Lab notes on an antibody Fv against a Bacillaceae 2,3-phosphodiesterase domain protein

The surface covered by the binder was a mixed patch of strands and loops on a 2,3-phosphodiesterase domain protein from Bacillaceae, whose sequence here may be one domain of a larger protein. Trp20, Leu28 and Phe30 gave it a greasy, aromatic strand face. Beside them ran a loop with Ala47, Arg48, Phe49 and Gly50, and a further edge was formed by Thr62 and Ile64. Arg27, Arg48 and Asp46 added charge.

Target sequence: MELKKGQIGRLTVQKPINLWKRTKDGRLVFVRVLKPGEVYRVYGYDARFGGQYAVGGGYYVTDIDTHIRYETPSKEKLKLVNGE

The binder was an antibody Fv, with heavy chain HC and light chain LC, each numbered sequentially from its own first residue.

Starting design: VH: EVQLQESGPSLVKPSQTLSLTCSVTGDSITSRLWSWIRKFPGNKLEYMGYIDTDGDTGYHPSLKSRISITRDTSKNQYYLQLNSVTTEDTATYYCARSNFDYWGQGTSVTVSS VL: DIVLTQSPATLSVTPGDSVSLSCRASQSLYFELHWYQQKSHESPRLLIKYVSIRVSGIPSRFSGSGSGTDFTLSINSVETEDFGMYFCQQYLNNLPTFGGGTKLEIK

Modelled complex:
């Protein structure tokens, strides 16, 4: 997956997990269940609600380490550059 | 490992300001949301408020006229200030990380003449 | 505010008994419900996150279930170390709330 402007990482769904939006007053709104194998670009991290990845378009996925895998491009670039 | 430690006075007089410090090691206070929680006699837990990664705060509605949560990023500490305390503010006060996976040991505060 | 109502307030049991603790929410939480244990003179300890996910190091005798507004913490074969307070907590809002707790005590 090629990097997009503003992307800070990549999220791969490993187990079914909720996709959220937020209201103006800061409540979570359920959108749908994401399926294993779905891949999302990550544009930010918000520490509210136990920690969530911003996946663009005002959508969020909660940071549940058993259900998603998060990868950062700067770590991948460093490994490639150093021949590691 | 992440560690949180509360410090401050154990006795505060009514009408005074309660001031507590949470010292954090093993994590940066600017990369997480940090919370204050208290436990009253009788084991009731009350979430008091937070300071987020940008330094913005959110407070329990019943407290927002007299609570302030601040931080000092150079010391990796954040603070609770509760003004105009009464005996009903007697509680054990905890600091905690946003997902509540790490808590301080708690500090007992009594509000009494 | 989302109100969490825990029942019963007190459970008196003998070690070896199996118990269920109830938490009911004033609105749907989906899976945004967590369980904590607090023993005397200790800080709360996270047991189960997101209804049913046991935190690393928590014994398998603890399990969580439920969805929507009704949630249950189950302890299969209570051990002497399990006595203490149990709280549920919602995390759907950026200002979480706790239930009133259930005291698990020796009979």
């Amino acid at each position: 997956m090629e990097l997009k402007k503003g992307q800070i990482g990549r999220l791969t769904v490993q187990k079914p997990i909720n996709l959220w939006k937020r209201t103006k007053d800061g409540r979570l709104v359920f959108v749908r269940v994401l399926k294993p194998g779905e891949v999302y670009r990550v544009y930010g991290y918000d520490a509210r609600f136990g920690g969530q990845y911003a996946v663009g378009g005002g959508y969020y996925v909660t940071d549940i380490d058993t259900h998603i895998r998060y990868e950062t491009p700067s770590k991948e670039k460093l490994k490639l550059v150093n021949g590691e | 490992e992440v560690q949180l430690q509360e410090s401050g006075p154990s006795l505060v007089k009514p009408s005074q300001t309660l001031s507590l410090t949470c010292s954090v090691t093993g994590d940066s206070i600017t990369s997480r949301l940090w919370s204050w929680i208290r436990k009253f006699p009788g084991n009731k837990l009350e979430y008091m408020g937070y300071i987020d990664t940008d330094g913005d705060t959110g407070y329990h509605p019943s407290l927002k006229s007299r609570i302030s949560i601040t931080r000092d990023t150079s010391k990796n500490q954040y603070y609770l200030q509760l003004n105009s305390v009464t005996t009903e503010d007697t509680a054990t006060y905890y600091c905690a990380r946003s997902n509540f996976d790490y808590w301080g040991q708690g500090t007992s505060v009594t509000v009494s003449s | 505010d989302i109100v969490l109502t825990q029942s019963p307030a007190t459970l008196s049991v003998t070690p070896g008994d199996s118990v269920s603790l109830s938490c009911r929410a004033s609105q749907s939480l989906y899976f945004e419900l967590h369980w904590y244990q607090q023993k005397s003179h200790e800080s709360p300890r996270l047991l189960i996150k997101y209804v049913s996910i046991r935190v690393s190091g928590i014994p398998s005798r603890f399990s969580g279930s439920g969805s929507g507004t009704d949630f249950t913490l189950s302890i299969n074969s209570v051990e002497t170390e399990d006595f203490g307070m149990y709280f549920c907590q919602q995390y759907l809002n950026n200002l979480p709330t706790f239930g009133g707790g259930t005291k698990l005590e020796i009979k």

In the starting model, HC Leu33 lay against target Ala47 and Arg48. The light chain covered the rest: Tyr30 and Glu32 met Trp20, Tyr50 met Thr62 and Ile64, Tyr91 met Phe49 and Gly50, and Leu92 met Trp20 and Leu28. Complexes and rankings alike were computed, not measured at the bench. Each variant was compared with the best design so far, and its mutations were kept only if it ranked higher.

The variant with HC S98V and LC N93L ranked lower. Ser98, in CDR-H3, had only brushed target Ala47, and Asn93, in CDR-L3, had made light contact with Arg27 and Phe49. The model did not settle on a reliable placement for the variant. Both changes swapped a polar side chain for a greasy one, which may suit the partly charged loop poorly.

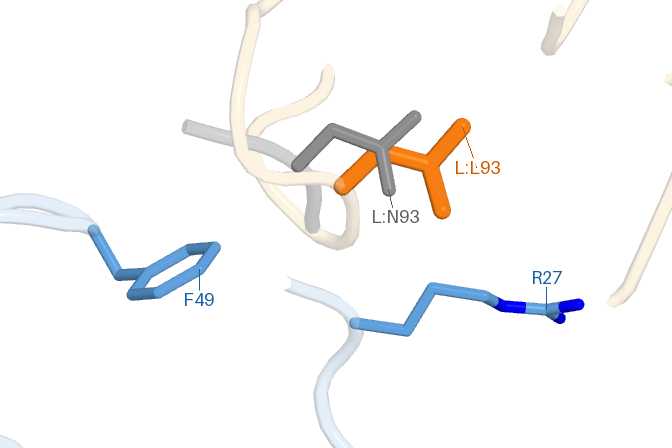
LC N93L near target Arg27 and Phe49, with the old side chain in gray, the new one in orange and the target in blue. Dashes in these pictures mark polar contacts in a single prediction; the text counts only contacts that most of the models share.

HC Y50Q with LC Y30L came out behind in the prediction. LC Tyr30, in CDR-L1, had stacked its bulk against target Trp20 and Phe30, while HC Tyr50, in CDR-H2, had touched Arg48 lightly. No dependable new contacts could be read from the model. Both replacements are smaller than tyrosine and lack its ring, so lost aromatic surface is a likely cause.

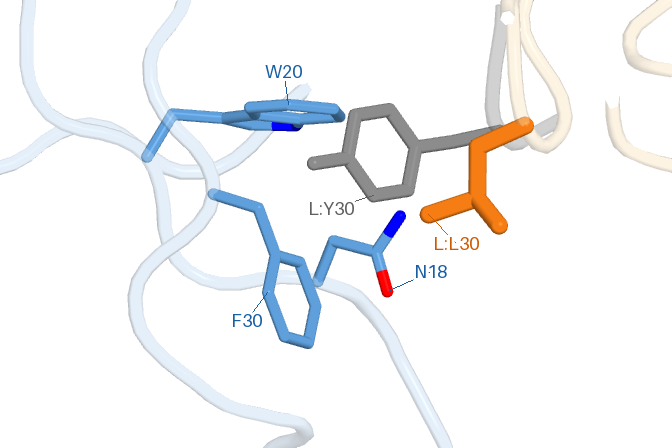
LC Y30L laid onto the earlier design's pose, near target Trp20 and Phe30.

HC S98L and LC Y30H together were predicted to be deleterious. Ser98 had offered only a light touch on target Ala47; Tyr30 had the larger role, against Trp20 and Phe30. The variant's pose was too uncertain to show what replaced them. Histidine keeps a ring, but a smaller and more polar one, which may cover this greasy pair less well.

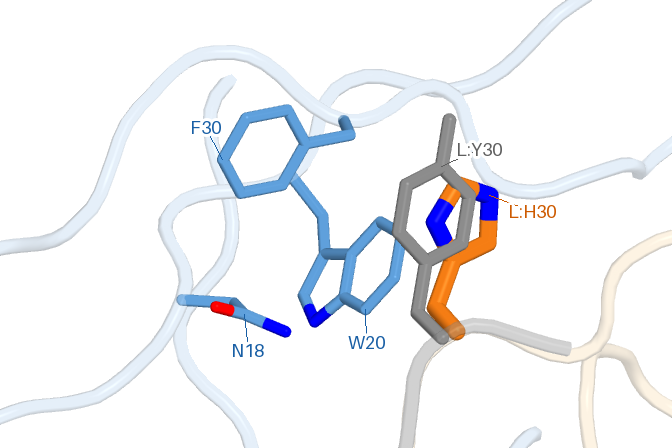
LC Y30H laid onto the earlier design's pose, near target Trp20 and Phe30.

The next variant, HC N99Y plus LC L92R, ranked lower as well. LC Leu92, in CDR-L3, had rested on target Trp20 and Leu28, and HC Asn99, in CDR-H3, had grazed Gly50. Neither new contact could be modelled with confidence. Arginine would bring a positive charge to an apolar contact, a plausible penalty.

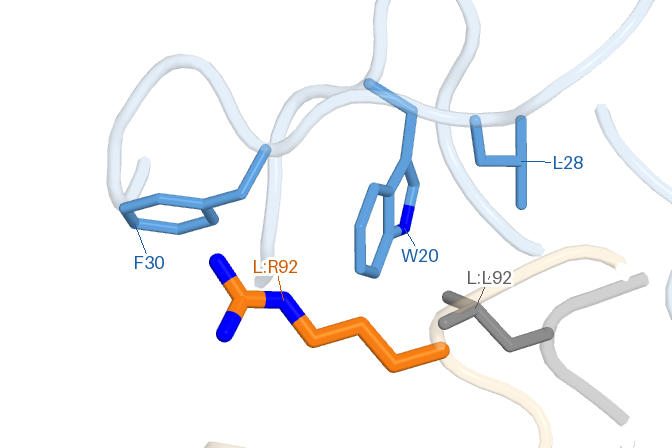
LC L92R near target Trp20, Leu28 and Phe30.

HC T53Y, paired with LC Y30H, was predicted to be damaging. HC Thr53, in CDR-H2, had no lasting contact with the target, so there was little there to lose, whereas Tyr30 had covered Trp20 and Phe30. The new arrangement stayed unresolved. The smaller, more polar histidine may again have been the weak point, though the added HC tyrosine cannot be cleared.

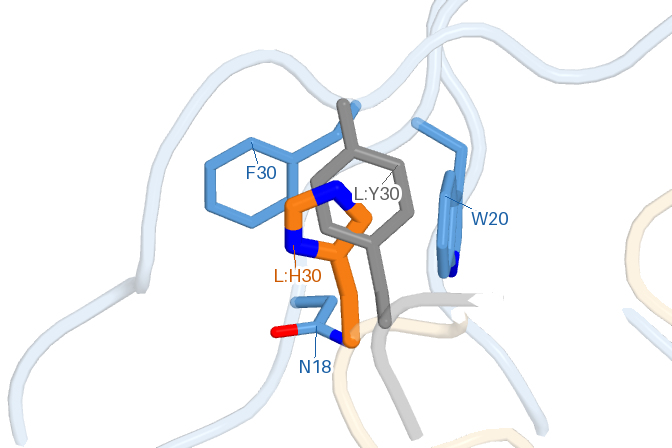
LC Y30H near target Asn18, Trp20 and Phe30.

A variant carrying LC Y30I and LC L92Y fell behind the best design so far. Both original side chains had met target Trp20, Tyr30 also reaching Phe30 and Leu92 also reaching Leu28. The model gave no trustworthy view of their replacements. Moving the tyrosine from one position to the other kept the patch greasy, so the fit of size to position may matter more than greasiness alone.

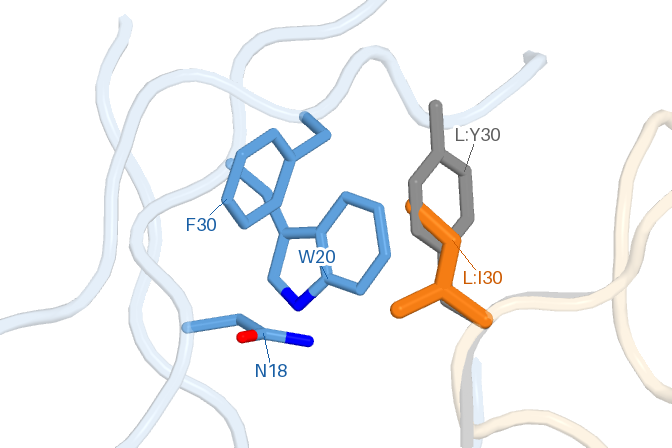
LC Y30I laid onto the earlier design's pose, near target Trp20 and Phe30.

LC Y91L and LC L92I, neighbors in CDR-L3, were together predicted to be unfavorable. Tyr91 had lain against target Phe49 and Gly50, and Leu92 against Trp20 and Leu28. Where the new side chains would sit remained unclear. Leucine at 91 gives up an aromatic ring beside Phe49, a possible cause; isoleucine at 92 is close to leucine in size and greasiness, and its share cannot be separated.

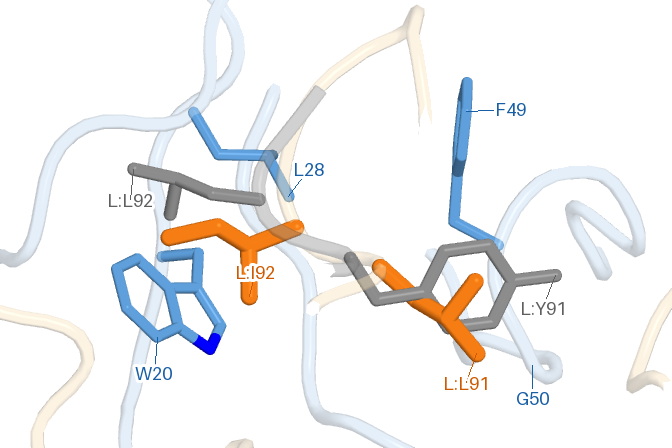
LC L92I and Y91L near target Trp20, Leu28, Phe49 and Gly50.

With LC K49T and LC Y50E, the variant ranked lower. Framework residue Lys49 had no steady partner on the target, but Tyr50, in CDR-L2, had lain against Thr62 and Ile64. The replacement contacts could not be assigned. Glutamate swaps a broad aromatic side chain for a charged one beside greasy Ile64, which probably suits it poorly.

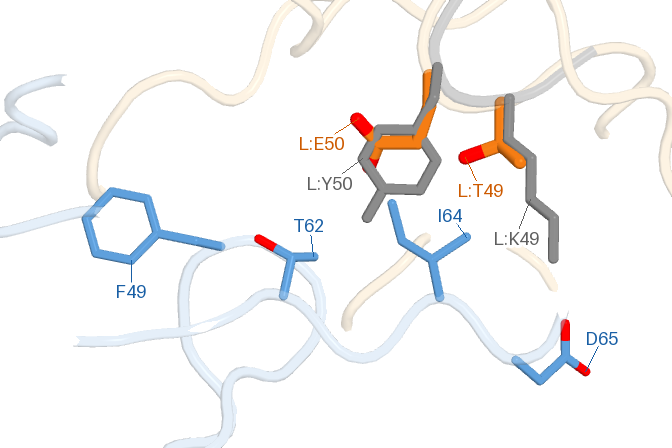
LC Y50E and K49T laid onto the earlier design's pose, near target Phe49, Thr62 and Ile64.

HC N99T and LC I53V also came out behind. HC Asn99 had only skimmed target Gly50, and LC Ile53, in CDR-L2, had lightly touched Ile64, Thr66 and His67. The modelled pose was not firm enough to compare contacts. Valine is slightly smaller than isoleucine, but such modest changes do not clearly explain the result.

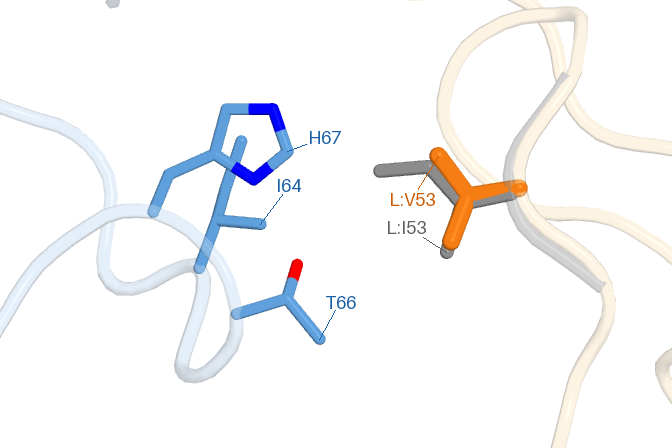
LC I53V laid onto the earlier design's pose, near target Ile64, Thr66 and His67.

LC Y50F combined with LC N93R was predicted to be disadvantageous. Tyr50 had met target Thr62 and Ile64; Asn93 had lightly touched Arg27 and Phe49. The model left both new contacts open. Phenylalanine keeps the ring but loses the hydroxyl, while arginine at 93 puts positive charge near Arg27; either could have hurt.

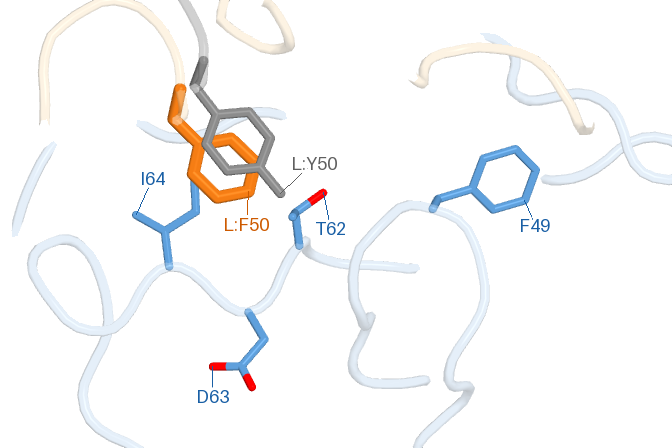
LC Y50F near target Phe49, Thr62 and Ile64.

HC Y50K, tested with LC K49T, ranked lower. HC Tyr50 had made a light contact with target Arg48, and LC Lys49 had none that lasted. No firm pose emerged. Lysine near Arg48 sets like charges close together, which offers a reasonable explanation.

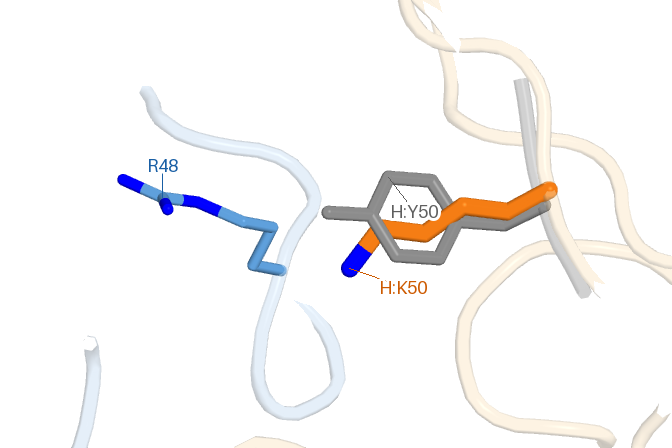
HC Y50K laid onto the earlier design's pose, near target Arg48.

LC Y30M and LC Y50M gave a variant that trailed the best design so far. One tyrosine had covered target Trp20 and Phe30, the other Thr62 and Ile64. The contacts of the two methionines could not be established. Methionine is greasy but has neither ring nor hydroxyl, so greasiness alone was apparently not enough.

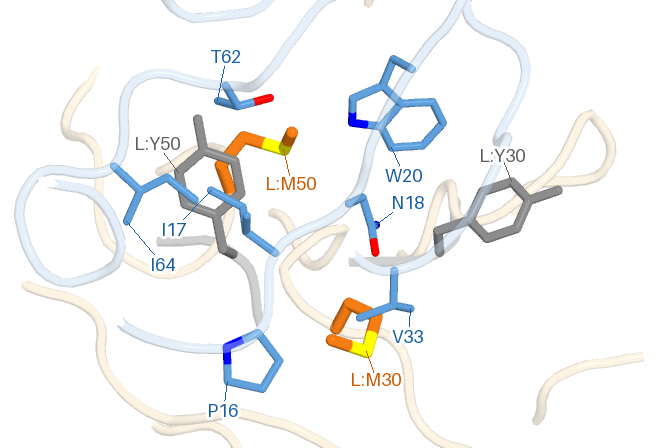
LC Y50M and Y30M near target Trp20, Thr62 and Ile64.

LC E32Q and LC V51A together ranked far higher, and both were carried forward. Glu32, in CDR-L1, had lain against target Trp20, and Gln32 stayed there. Residue 51, in CDR-L2, had no steady target contact before or after. Removing a negative charge from beside an aromatic residue may have helped, although V51A was never tested apart. The new model also brought HC Asp52 near target Asp46, a like-charge pairing that would not be expected to help.

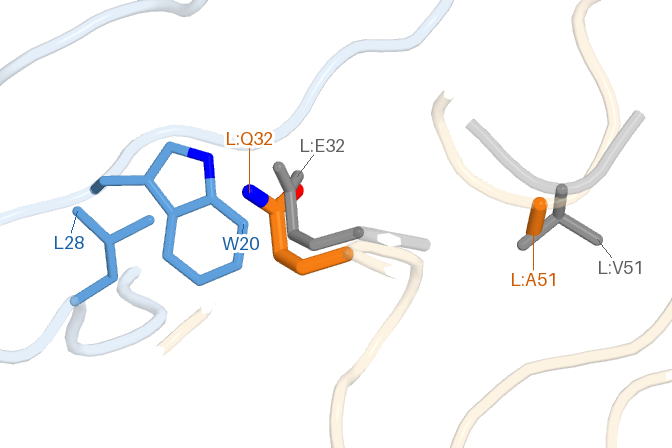
LC E32Q and V51A near target Trp20 and Leu28.

On that new background, LC Y30I with LC L92D ranked far lower. Tyr30 still covered target Trp20 and Phe30. Leu92 met Trp20 and Leu28, and its backbone hydrogen-bonded to the backbone of Leu28. What survived of this could not be judged, as the variant had no reliable pose. Aspartate places a negative charge in a greasy contact, a likely contributor.

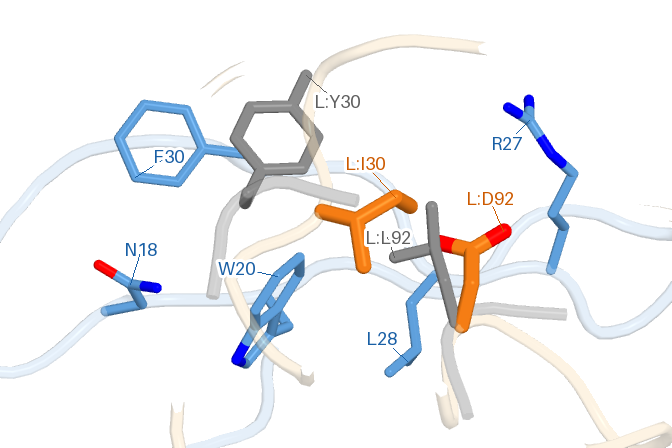
LC L92D and Y30I near target Trp20, Leu28 and Phe30.

HC D52Q and LC L92Q were, as a pair, predicted to be deleterious. This time the contacts could be read. Gln52 left the like-charge pairing with target Asp46 and lay against Arg48, joined there by HC Tyr50, and LC Asn94 gained contact with Phe49. Gln92, however, kept only Trp20, losing Leu28 and the backbone hydrogen bond. That loss at a greasy contact may have outweighed the gains.

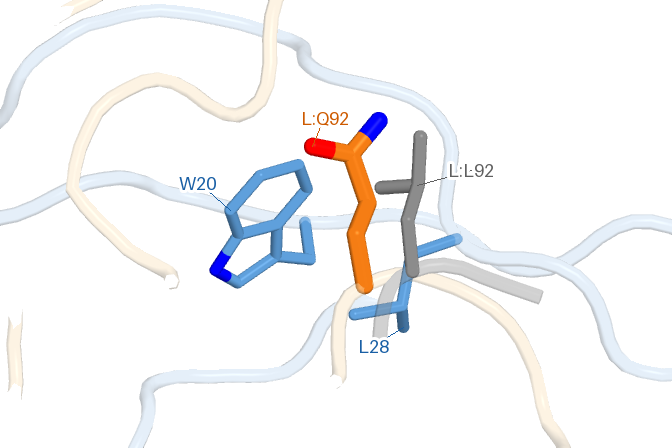
LC L92Q near target Trp20 and Leu28.

HC L33M and LC F31R came out ahead, and both were carried forward. Met33, in CDR-H1, held the same target residues as Leu33 had, Ala47 and Arg48. LC residue 31, in CDR-L1, had no steady contact in either form, while neighboring Gln32 added Leu28 to its contact with Trp20. These small differences do not fully explain the gain, nor show which mutation brought it.

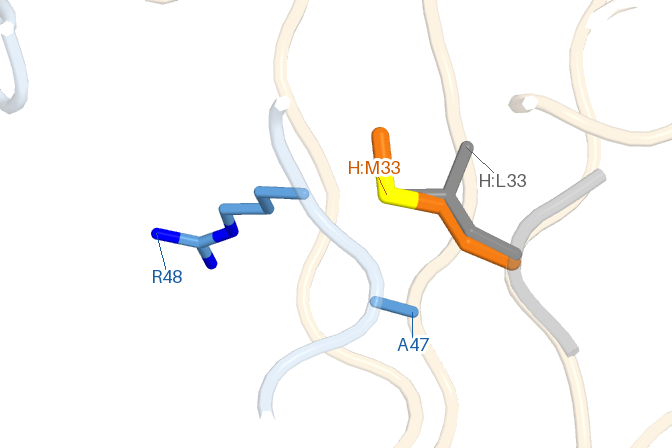
HC L33M near target Ala47 and Arg48.

HC M33F and LC N94R together ranked far lower. Phe33 kept target Arg48 but lost Ala47. Asn94, in CDR-L3, had lightly touched several loop residues; Arg94 pressed on Arg48 and Phe49, and its backbone hydrogen-bonded to the backbone of Gly26. The whole pose shifted, separating HC Asp52 from Asp46 and giving LC Gln32 a hydrogen bond to Thr62. Like charges at Arg94 and Arg48 may have cost more than these contacts returned.

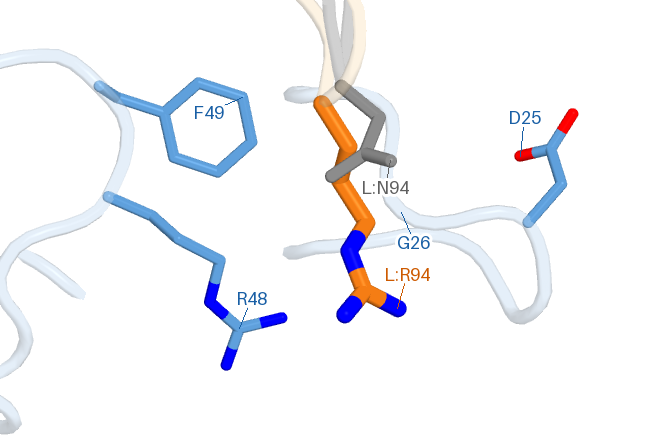
LC N94R near target Asp25, Gly26, Arg48 and Phe49.

The best design overall was therefore the one carrying LC E32Q, LC V51A, HC L33M and LC F31R, ranked far above the start, with moderate confidence in its modelled interface.

Final design: VH: EVQLQESGPSLVKPSQTLSLTCSVTGDSITSRMWSWIRKFPGNKLEYMGYIDTDGDTGYHPSLKSRISITRDTSKNQYYLQLNSVTTEDTATYYCARSNFDYWGQGTSVTVSS VL: DIVLTQSPATLSVTPGDSVSLSCRASQSLYRQLHWYQQKSHESPRLLIKYASIRVSGIPSRFSGSGSGTDFTLSINSVETEDFGMYFCQQYLNNLPTFGGGTKLEIK

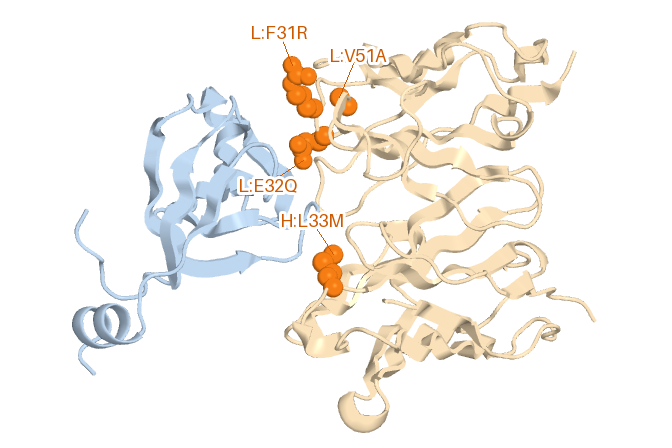
The whole final complex, target pale blue and binder pale orange, with the side chains that differ from the start as orange spheres.

For this target, the predictions favor a light chain that covers the greasy strand face. At LC 30 they favor tyrosine against Trp20 and Phe30: leucine, histidine, isoleucine and methionine all ranked lower, though always beside a second mutation. At LC 92 they favor leucine against Trp20 and Leu28. Charged and polar replacements fell behind, as did tyrosine and isoleucine, so shape may count as well as greasiness. At LC 50 tyrosine is favored; in the final model its side chain also hydrogen-bonds to the backbone of Phe49, and glutamate, phenylalanine and methionine all lack its hydroxyl. LC Tyr91 makes a similar bond, but only leucine was tried there. At LC 32, neutral glutamine is preferred to glutamate, with V51A possibly sharing the credit.

The heavy chain appears to need a flexible, greasy side chain at 33, leucine or methionine, against Ala47 and Arg48; phenylalanine was tested only alongside LC N94R. Extra positive charge near Arg27 and Arg48 is best avoided, since every variant that added it there ranked lower, again in pairs. HC Asp52 near Asp46 remains an open question, because its one replacement came together with the loss of LC Leu92.